# Side-chain swaps in a minibinder against a decapping nuclease

The target is a decapping nuclease from Eurotiomycetidae.

Target sequence: MPKAPLLKGLLLPIGEIPLDSIHPDPNISCTKKDLKTITSYNLLPKKEKSMVVPGTPSIYKPPTTPTHIPPDSGKYILDPNSLIFPNCSLEPLLRAITTTTTTTGKPKVNLTTTDLITDRRNLRLLLGFVSSSKKPFRIDVEVINTTVLLSLWTSSKTNFVGQFQGYGHSFEKAATWNPRYIRGSIIHNRAVRYTLGGIHILLRYEVDACMPGKPPPAHTSTSTPTNTNHQSPTGIRVINSGTLVHPNRIIEIKTGPVSKRLDNSKNLEQMWFSHTPILCTGQYQPDGTFLPARAQNMEKEGRLEQWERDNEEKIRKLVRVLEMVFEVVRGVPHRCALVHDGDGVLRVYQVDENAKGGLGRGVPRDLRALWDVDVK

Starting binder: FDYEDDEELRALAREFNRRARDFYAAFARAFEKDTDDTPELERAVKAWYRANDAFFDTLDRKQRQ

A model of the two together, with the target as the first chain:
């Protein structure tokens, strides 16, 4: 029964990648090269059909301590991008790219030379797979020219918390503040570009907060009153407001009991993929009282570099499994899905394009122009 | 370990709270002007970082003992 949900709308497998078939090149650099901030955006509630580009992360505001913060409860949106954009969860990223331009009007990234567009969480799932994790997952794949686009498949877009599951959402709300122009924002996403093991990656990730400070120098938001707000062909309104925040201000927020080290390998891994520099932690005593929120610049402390050195083997395996995936998915004319059902084999399936209630239509036609070559 | 049983850590927590209040006030004033980038806010952030470092450097030292 667990396999049936992961295989919904899929045909027969067209490739298999057993864990023990992954033989990485030991000489590949594990360092992210040519790191560049590309764009960001906020999604507003679904009924508003709007996004703010570049928007801003929530602004970090240190809580007064000791303080009591209520535990998480109620309904939480797990994946706002997928919920609002069921046909293509990457649509808002691509629309933000078209809006965030250089002084010459071109996007800050050239998608014709990009190998991979993915959320950070997909790379972490694949890293887990090459590290022998048994966690099952499905990642849907679309290929445009040679660019591989990864989208996590989930059976549910929301989560309801009826019993104690920590303080993470409540602490973020208590420790952050939203400027007026992102009032009601449900997520801030950011995208960076870098090369890892020769793979040109555009990475999207959720940003919890940022430190206050000067705006990034590459800010392209226009204050021009010519009505920069417009409605896209798919019905989402793009509001040009905010600032593309400098990378050194980006914060990851974590919470846990005082007995737990929150500057652990799992959290550093998350920050390493996006090159997020600052870890802010809210730790609570057994009675639910929070300590002063600790702030650590993991980049300046050399902790991201140390995580990289400590994990070179699995980073090289990640590069290798990505290359093996590219070889399969670029060779077929149909959309694919990557499925791991816990057995140590990553399988590539063809998507049934005719399945009722199946996969969405993919990248909207107007956004495919991002892959047009300039010589036209 | 309960920092409220240690007078040195309690004193550092009070200093952290003072700097957090200063930071919050500077933040509110900046935001009334639709900005998050003022010299007052920058100074408050630095003071908050120093108070934060002082508390946690001391906490880490005491936990090694």
């Amino acid at each position: 029964m667990p396999k049936a949900p992961l295989l919904k709308g899929l045909l027969l497998p067209i490739g298999e990648i057993p864990l023990d078939s992954i033989h990485p090149d030991p000489n590949i650099s594990c360092t992210k090269k040519d790191l560049k901030t590309i764009t960001s955006y906020n999604l507003l509630p679904k009924k508003e059909k709007s996004m703010v580009v570049p928007g801003t992360p929530s602004i970090y505001k240190p809580p007064t301590t000791p303080t009591h913060i209520p535990p998480d409860s109620g309904k939480y949106i797990l994946d706002p991008n997928s919920l609002i954009f069921p046909n293509c969860s990457l649509e808002p990223l691509l629309r933000a790219i078209t809006t965030t331009t250089t002084t010459t009007g071109k996007p800050k990234v050239n998608l014709t030379t990009t190998d991979l567009i993915t959320d950070r969480r997909n790379l972490r799932l694949l890293l887990g797979f090459v590290s022998s994790s048994k966690k099952p997952f499905r990642i849907d794949v679309e290929v445009i020219n040679t660019t591989v686009l990864l989208s996590l498949w989930t059976s549910s877009k929301t989560n309801f918390v009826g019993q104690f599951q920590g303080y993470g959402h409540s602490f973020e709300k208590a420790a952050t503040w939203n400027p007026r122009y992102i009032r009601g924002s449900i997520i801030h996403n950011r995208a960076v570009r870098y090369t890892l093991g020769g793979i040109h990656i555009l990475l999207r990730y959720e940003v919890d907060a940022c430190m206050p400070g000067k705006p990034p120098p590459a800010h392209t938001s226009t204050s021009t009153p010519t009505n920069t707000n417009h409605q896209s062909p798919t019905g989402i309104r793009v509001i040009n407001s905010g600032t593309l925040v400098h990378p050194n201000r980006i914060i990851e927020i974590k919470t846990g009991p005082v007995s737990k080290r929150l500057d652990n390998s799992k959290n550093l891994e998350q920050m390493w993929f996006s090159h997020t520099p600052i870890l802010c932690t809210g730790q609570y005593q057994p009675d639910g009282t929070f300590l002063p929120a600790r702030a650590q610049n993991m980049e300046k402390e050399g902790r991201l570099e140390q995580w990289e050195r400590d994990n070179e083997e699995k980073i090289r395996k990640l590069v290798r499994v990505l290359e093996m995936v590219f070889e399969v998915v670029r060779g077929v004319p149909h959309r694919c899905a990557l499925v791991h059902d816990g057995d140590g084999v990553l399988r590539v399936y063809q998507v049934d394009e005719n399945a009722k209630g199946g996969l969405g239509r993919g990248v909207p036609r107007d956004l495919r122009a991002l892959w047009d070559v300039d010589v036209k | 370990f309960d920092y409220e049983d240690d007078e040195e850590l309690r004193a550092l927590a009070r200093e952290f709270n003072r700097r957090a209040r200063d930071f919050y006030a500077a933040f509110a004033r900046a935001f009334e002007k639709d900005t998050d980038d003022t010299p007052e806010l920058e100074r408050a952030v630095k003071a908050w970082y120093r108070a934060n470092d002082a508390f946690f450097d001391t906490l880490d030292r005491k936990q090694r003992q």

Every structure and binding effect described here is a computer prediction, and none has been measured.

## Phe16Tyr

What does Phe16Tyr, an added hydroxyl in the binder's first helix, accomplish? Predicted affinity stays about level, so the starting design remains the current lead. Both rings rest against the target's Pro292, and tyrosine adds a hydrogen bond to the backbone of neighboring Ala293. That bond may only repay the cost of taking the hydroxyl out of water.

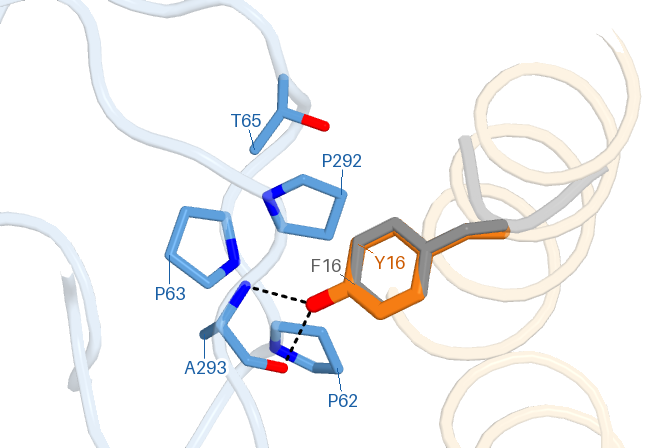
Phe16Tyr near target Pro292 and Ala293, with the old side chain gray, the new one orange and target residues blue. Here and below, any dashes link polar atoms that lie close in one sampled model; some don't hold up in repeat predictions, and the text doesn't count them.

## Asp34Tyr and Phe56Glu

How does a candidate fare with Asp34Tyr in the connecting loop and Phe56Glu in the second helix? It underperforms in silico and is dropped. Asp34 forms a salt bridge with target Arg180, while Phe56 covers target Pro292, Ala293 and Arg294. The candidate cannot be placed reliably on the target, and losing either interaction could be responsible.

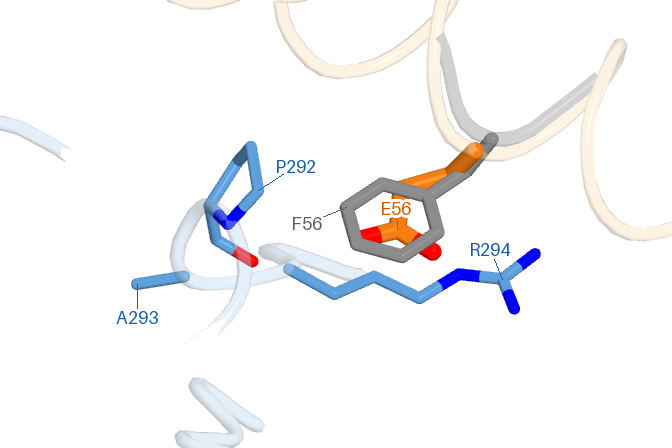
Phe56Glu laid onto the earlier design's pose, beside target Pro292, Ala293 and Arg294.

## Asp37Tyr

What if Asp37Tyr puts a ring elsewhere in that loop? The predicted effect is positive, and this becomes the current lead. Aspartate touches the target's Gly213, Lys214 and Pro215; tyrosine touches the first two, and the binder's distant Tyr3 picks up target Pro292. A broad ring may cover this target loop better, though the contacts alone do not explain the gain.

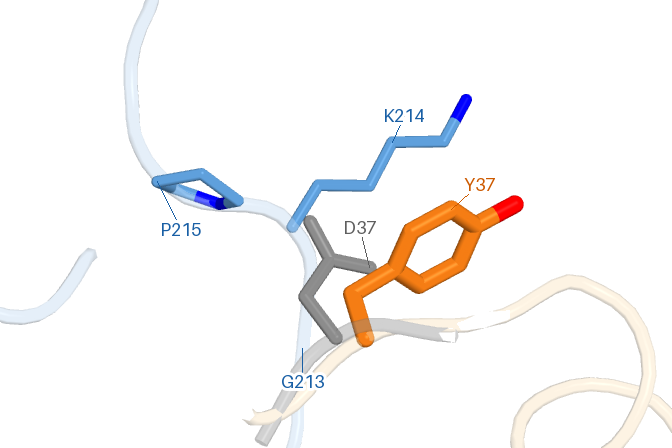
Asp37Tyr beside target Gly213, Lys214 and Pro215.

## Phe56Met

Can a flexible hydrophobic chain replace a ring, as in Phe56Met? The result is a large predicted loss, so Phe56 stays. The phenyl ring lies across target Pro292 through Arg294, whereas the methionine candidate finds no dependable binding position. Hydrophobicity alone seems insufficient, and this patch probably needs a flat, rigid partner.

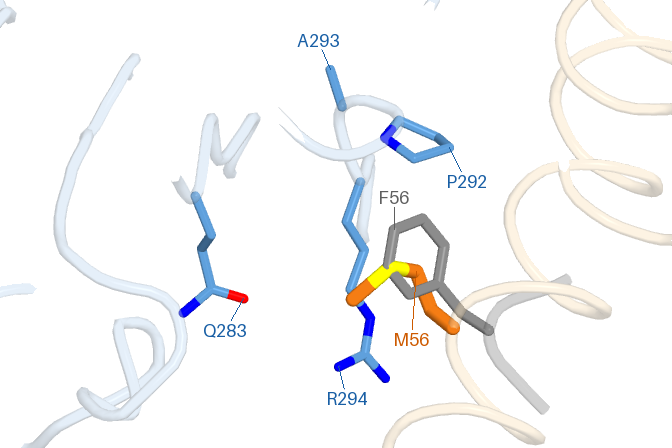
Phe56Met with target Gln283, Pro292, Ala293 and Arg294.

## Tyr37Phe

What happens when Tyr37Phe removes the loop tyrosine's hydroxyl? Predicted affinity decreases, and Tyr37 is kept. Phenylalanine still meets target Gly213 and Lys214 and adds Pro215, but the binder's Asn17, Ala20 and Phe31 lose touch with target Thr64, Pro62 and Pro179, respectively. Since tyrosine beats both aspartate and phenylalanine, a ring with a polar tip may seat the binder best, although no hydrogen bond from it to the target appears.

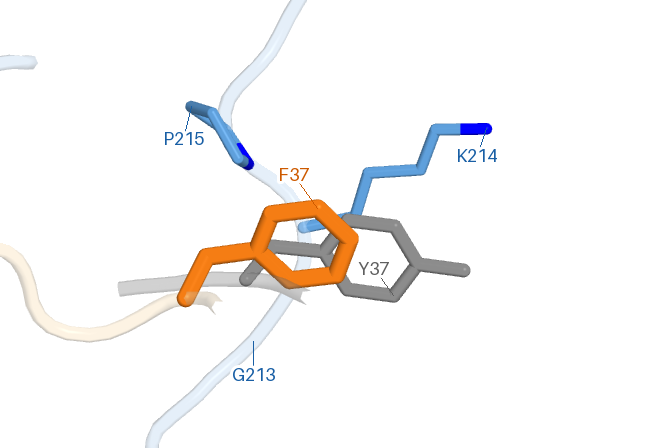
Tyr37Phe against target Gly213, Lys214 and Pro215.

## Tyr49Ile and Asp60Tyr

Where do Tyr49Ile and Asp60Tyr, both in the second helix, take us? This candidate is far less likely to bind, by the model, and is set aside. Tyr49 leans on target Met211, while isoleucine holds no lasting contact. At binder position 60, a salt bridge to target Arg294 gives way to a hydrogen bond and packing with the same arginine. Lost hydrophobic cover, lost charge pairing or both could account for the drop.

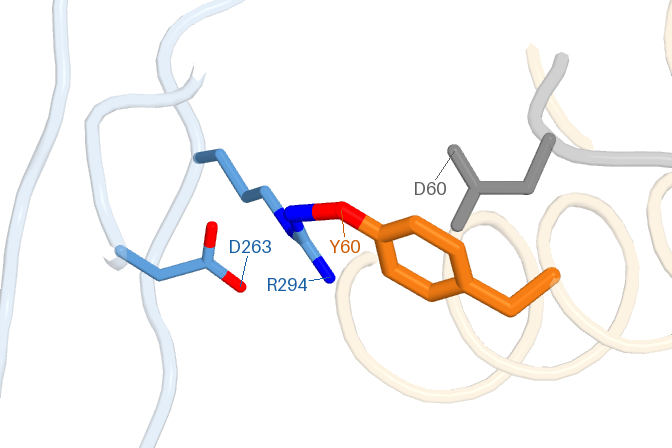
Asp60Tyr near target Asp263 and Arg294.

## Asn52Val and Phe55Tyr

And Asn52Val with Phe55Tyr, along the same helix? The predicted effect is neutral, leaving the current lead in place. Valine gives up asparagine's hydrogen bond to the target's Ala295 backbone and nestles against Arg294 instead. Either ring at binder position 55 meets target Pro292. With contacts also shifting at binder Tyr3 and Phe56, gains and losses may cancel.

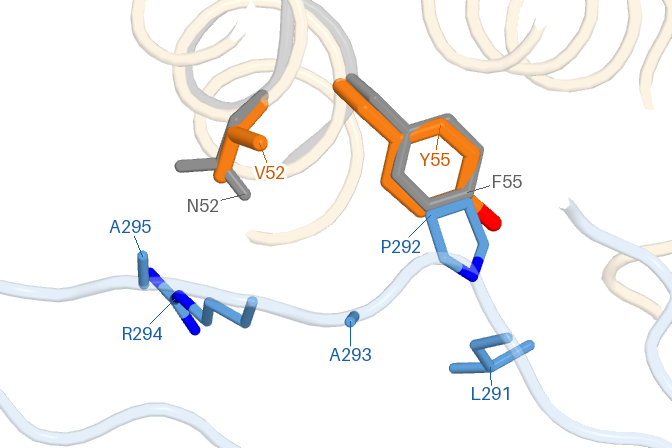
Asn52Val and Phe55Tyr along target Leu291 through Ala295.

## Glu4Arg and Phe16Tyr

What if Phe16Tyr returns alongside Glu4Arg, a charge reversal in the binder's opening loop? The pair outperforms the current lead in silico, and both swaps carry forward. Glu4 only grazes target Pro66, whereas arginine forms a salt bridge with target Asp287 and lies against Thr289, hydrogen bonding to it. Tyr16 again bonds to the target's Ala293 backbone. Its earlier neutral showing points toward position 4 or the combination, but Glu4Arg is not tested alone.

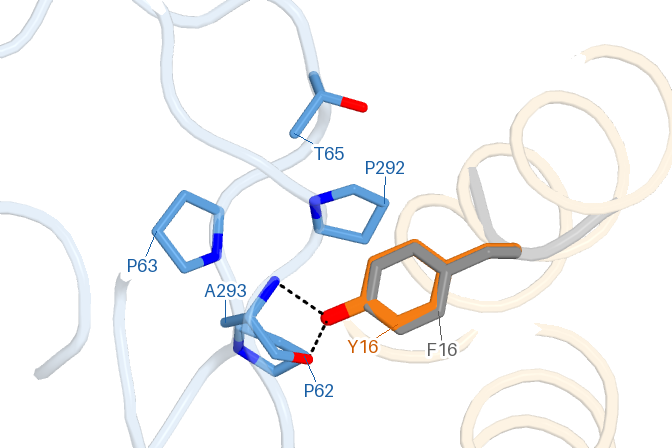
Phe16Tyr among target Pro62, Pro63, Thr65, Pro292 and Ala293.

## Tyr16Ile and Leu41His

How about Tyr16Ile together with Leu41His in the second helix? Predicted affinity decreases sharply, and neither is kept. Isoleucine still reaches target Pro292 but has no hydroxyl to offer Ala293. The more polar histidine merely brushes target Pro212, where leucine sits snugly, and the binder's Asp36 and Tyr37 both let go of target Gly213. Two separate patches appear weakened, so the blame cannot be apportioned.

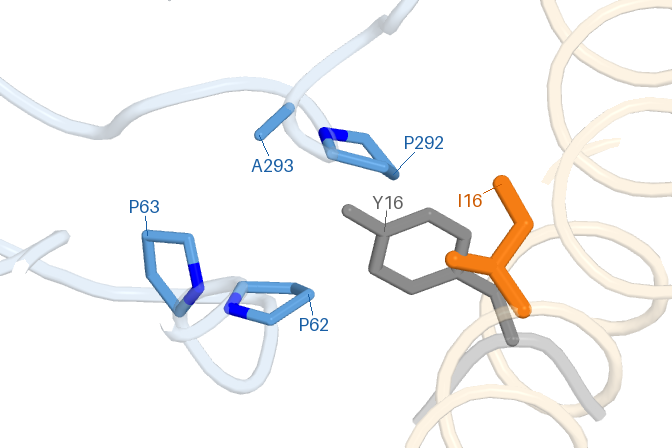
Tyr16Ile near target Pro62, Pro63, Pro292 and Ala293.

## Phe27Leu and Tyr49Trp

What comes of shrinking a first-helix residue with Phe27Leu while enlarging a second-helix one with Tyr49Trp? A large predicted gain makes this the current lead. Leucine preserves the contacts with target Ile59 and Trp177. Tryptophan keeps target Met211 and extends to Ala295 and Gln296, while binder Phe31 gains target Ile59 and Trp177. The wider ring plausibly fills the surface better, consistent with isoleucine's lack of contact there, but either swap could contribute.

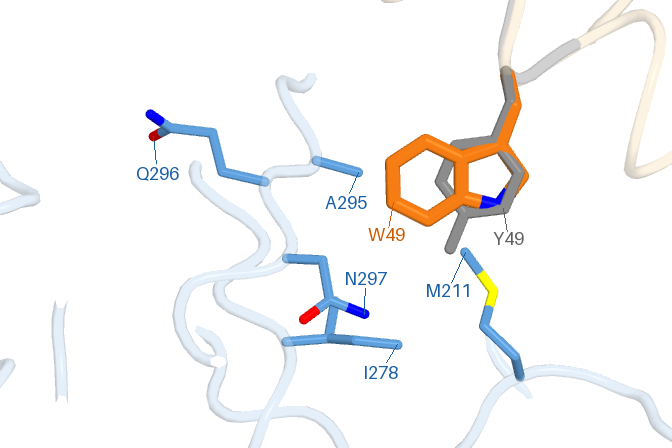
Tyr49Trp among target Met211, Ile278, Ala295, Gln296 and Asn297.

## Tyr16Trp and Phe31Met

Do Tyr16Trp and Phe31Met, both in the first helix, shift the balance? Binding is about as likely as before, by the model, so the current lead stands. Tryptophan trades the backbone hydrogen bond for broader contact, spanning target Pro62, Pro63, Pro292 and Ala293. Methionine retains target Trp177 and Pro179 but loses Ile59 and Asn178. One change may offset the other.

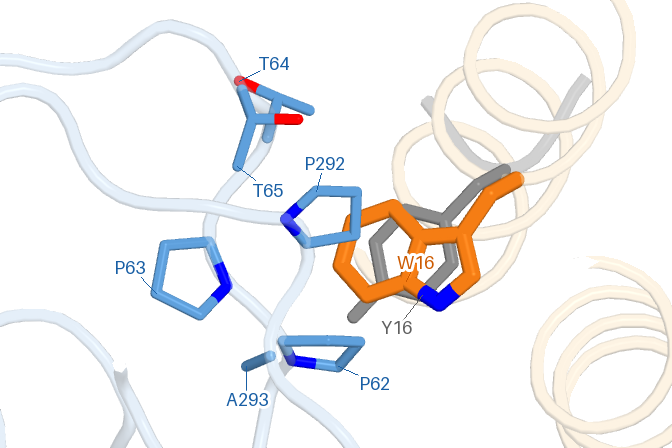
Tyr16Trp with target Pro62 through Thr65, Pro292 and Ala293.

## Phe31Tyr and Glu42Tyr

What about a new tyrosine in each helix, Phe31Tyr and Glu42Tyr? The candidate roughly ties in silico and is not adopted. Tyr31 keeps most of phenylalanine's partners, missing target Asn178. Tyr42 settles against target Gly213 and Pro215, where glutamate only skims Lys214. Meanwhile, binder Tyr24, Leu27 and Ala28 lose target Trp177, so contact seems to be redistributed with little net benefit.

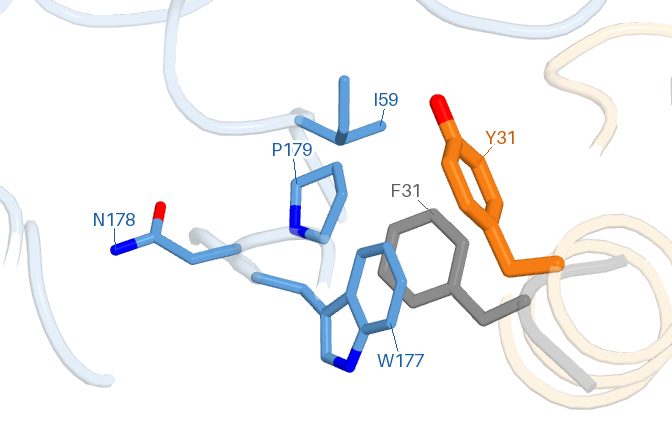
Phe31Tyr beside target Ile59, Trp177, Asn178 and Pro179.

## Arg4Lys

Does the kind of positive charge matter in Arg4Lys? Predicted affinity is essentially unchanged, and Arg4 stays. Lysine lacks arginine's salt bridge to target Asp287 and makes only glancing contact with Gln285 and Thr289. The bridge therefore looks dispensable. Any earlier benefit at this position may come from adding positive charge or simply removing glutamate.

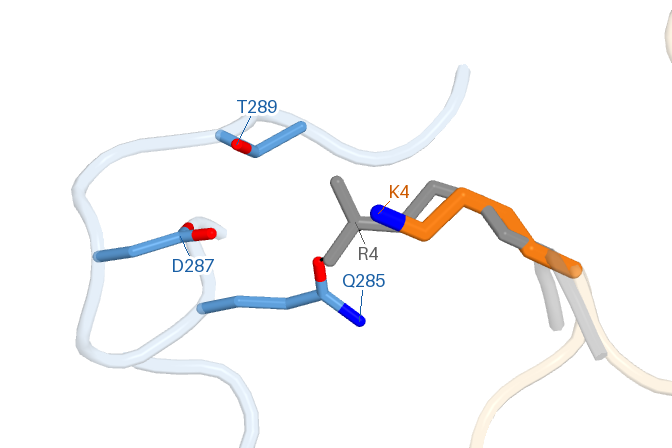
Arg4Lys near target Gln285, Asp287 and Thr289.

## Phe55Ser and Leu59Asp

What follows when Phe55Ser and Leu59Asp make the second helix more polar? The predicted effect is strongly negative, and both are discarded. Serine abandons the ring's contact with target Pro292 and scarcely reaches Arg294. Aspartate, replacing a leucine that hardly meets target Leu291, gains a salt bridge to Arg294. That charge pair may fail to repay the lost ring, though the swaps are not separated.

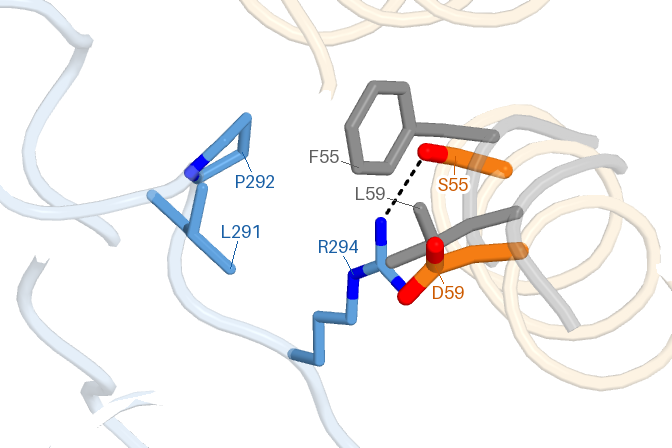
Phe55Ser and Leu59Asp with target Leu291, Pro292 and Arg294.

## Glu4Arg, Phe16Tyr, Phe27Leu, Asp37Tyr and Tyr49Trp together

The best design overall carries these five swaps. Its interface is modelled with confidence, and it far outperforms the start in silico.

Final binder: FDYRDDEELRALAREYNRRARDFYAALARAFEKDTDYTPELERAVKAWWRANDAFFDTLDRKQRQ

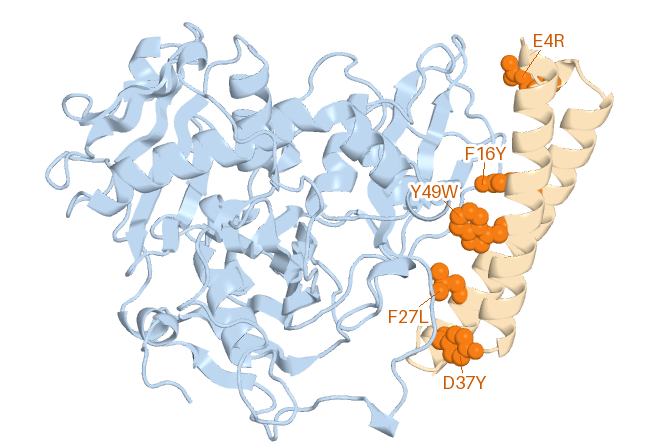
The final complex, with the target pale blue, the binder pale orange and side chains that differ from the start as orange spheres.

So what does this target want from a binder? The predictions favor aromatic rings at binder positions 16, 55 and 56 around target Pro292, with the clearest evidence for Phe56. They favor Trp49 beside the unvaried Trp48 over target Met211 and Ala295, along with Leu41 against target Pro212 and Tyr37 along the adjoining target loop. Hydrophobic Leu27 and Phe31 suit target Ile59 and Trp177. Among charged binder residues, either arginine or lysine serves at position 4, and Asp60 pairs with target Arg294.

The predictions argue against methionine at binder position 56 and aspartate or phenylalanine at 37. From paired swaps, they less certainly disfavor isoleucine at 16 or 49, histidine at 41, serine at 55 and glutamate at 4 or 56. Overall, they favor keeping the target's proline-rich surface covered, even over gaining another hydrogen bond or salt bridge.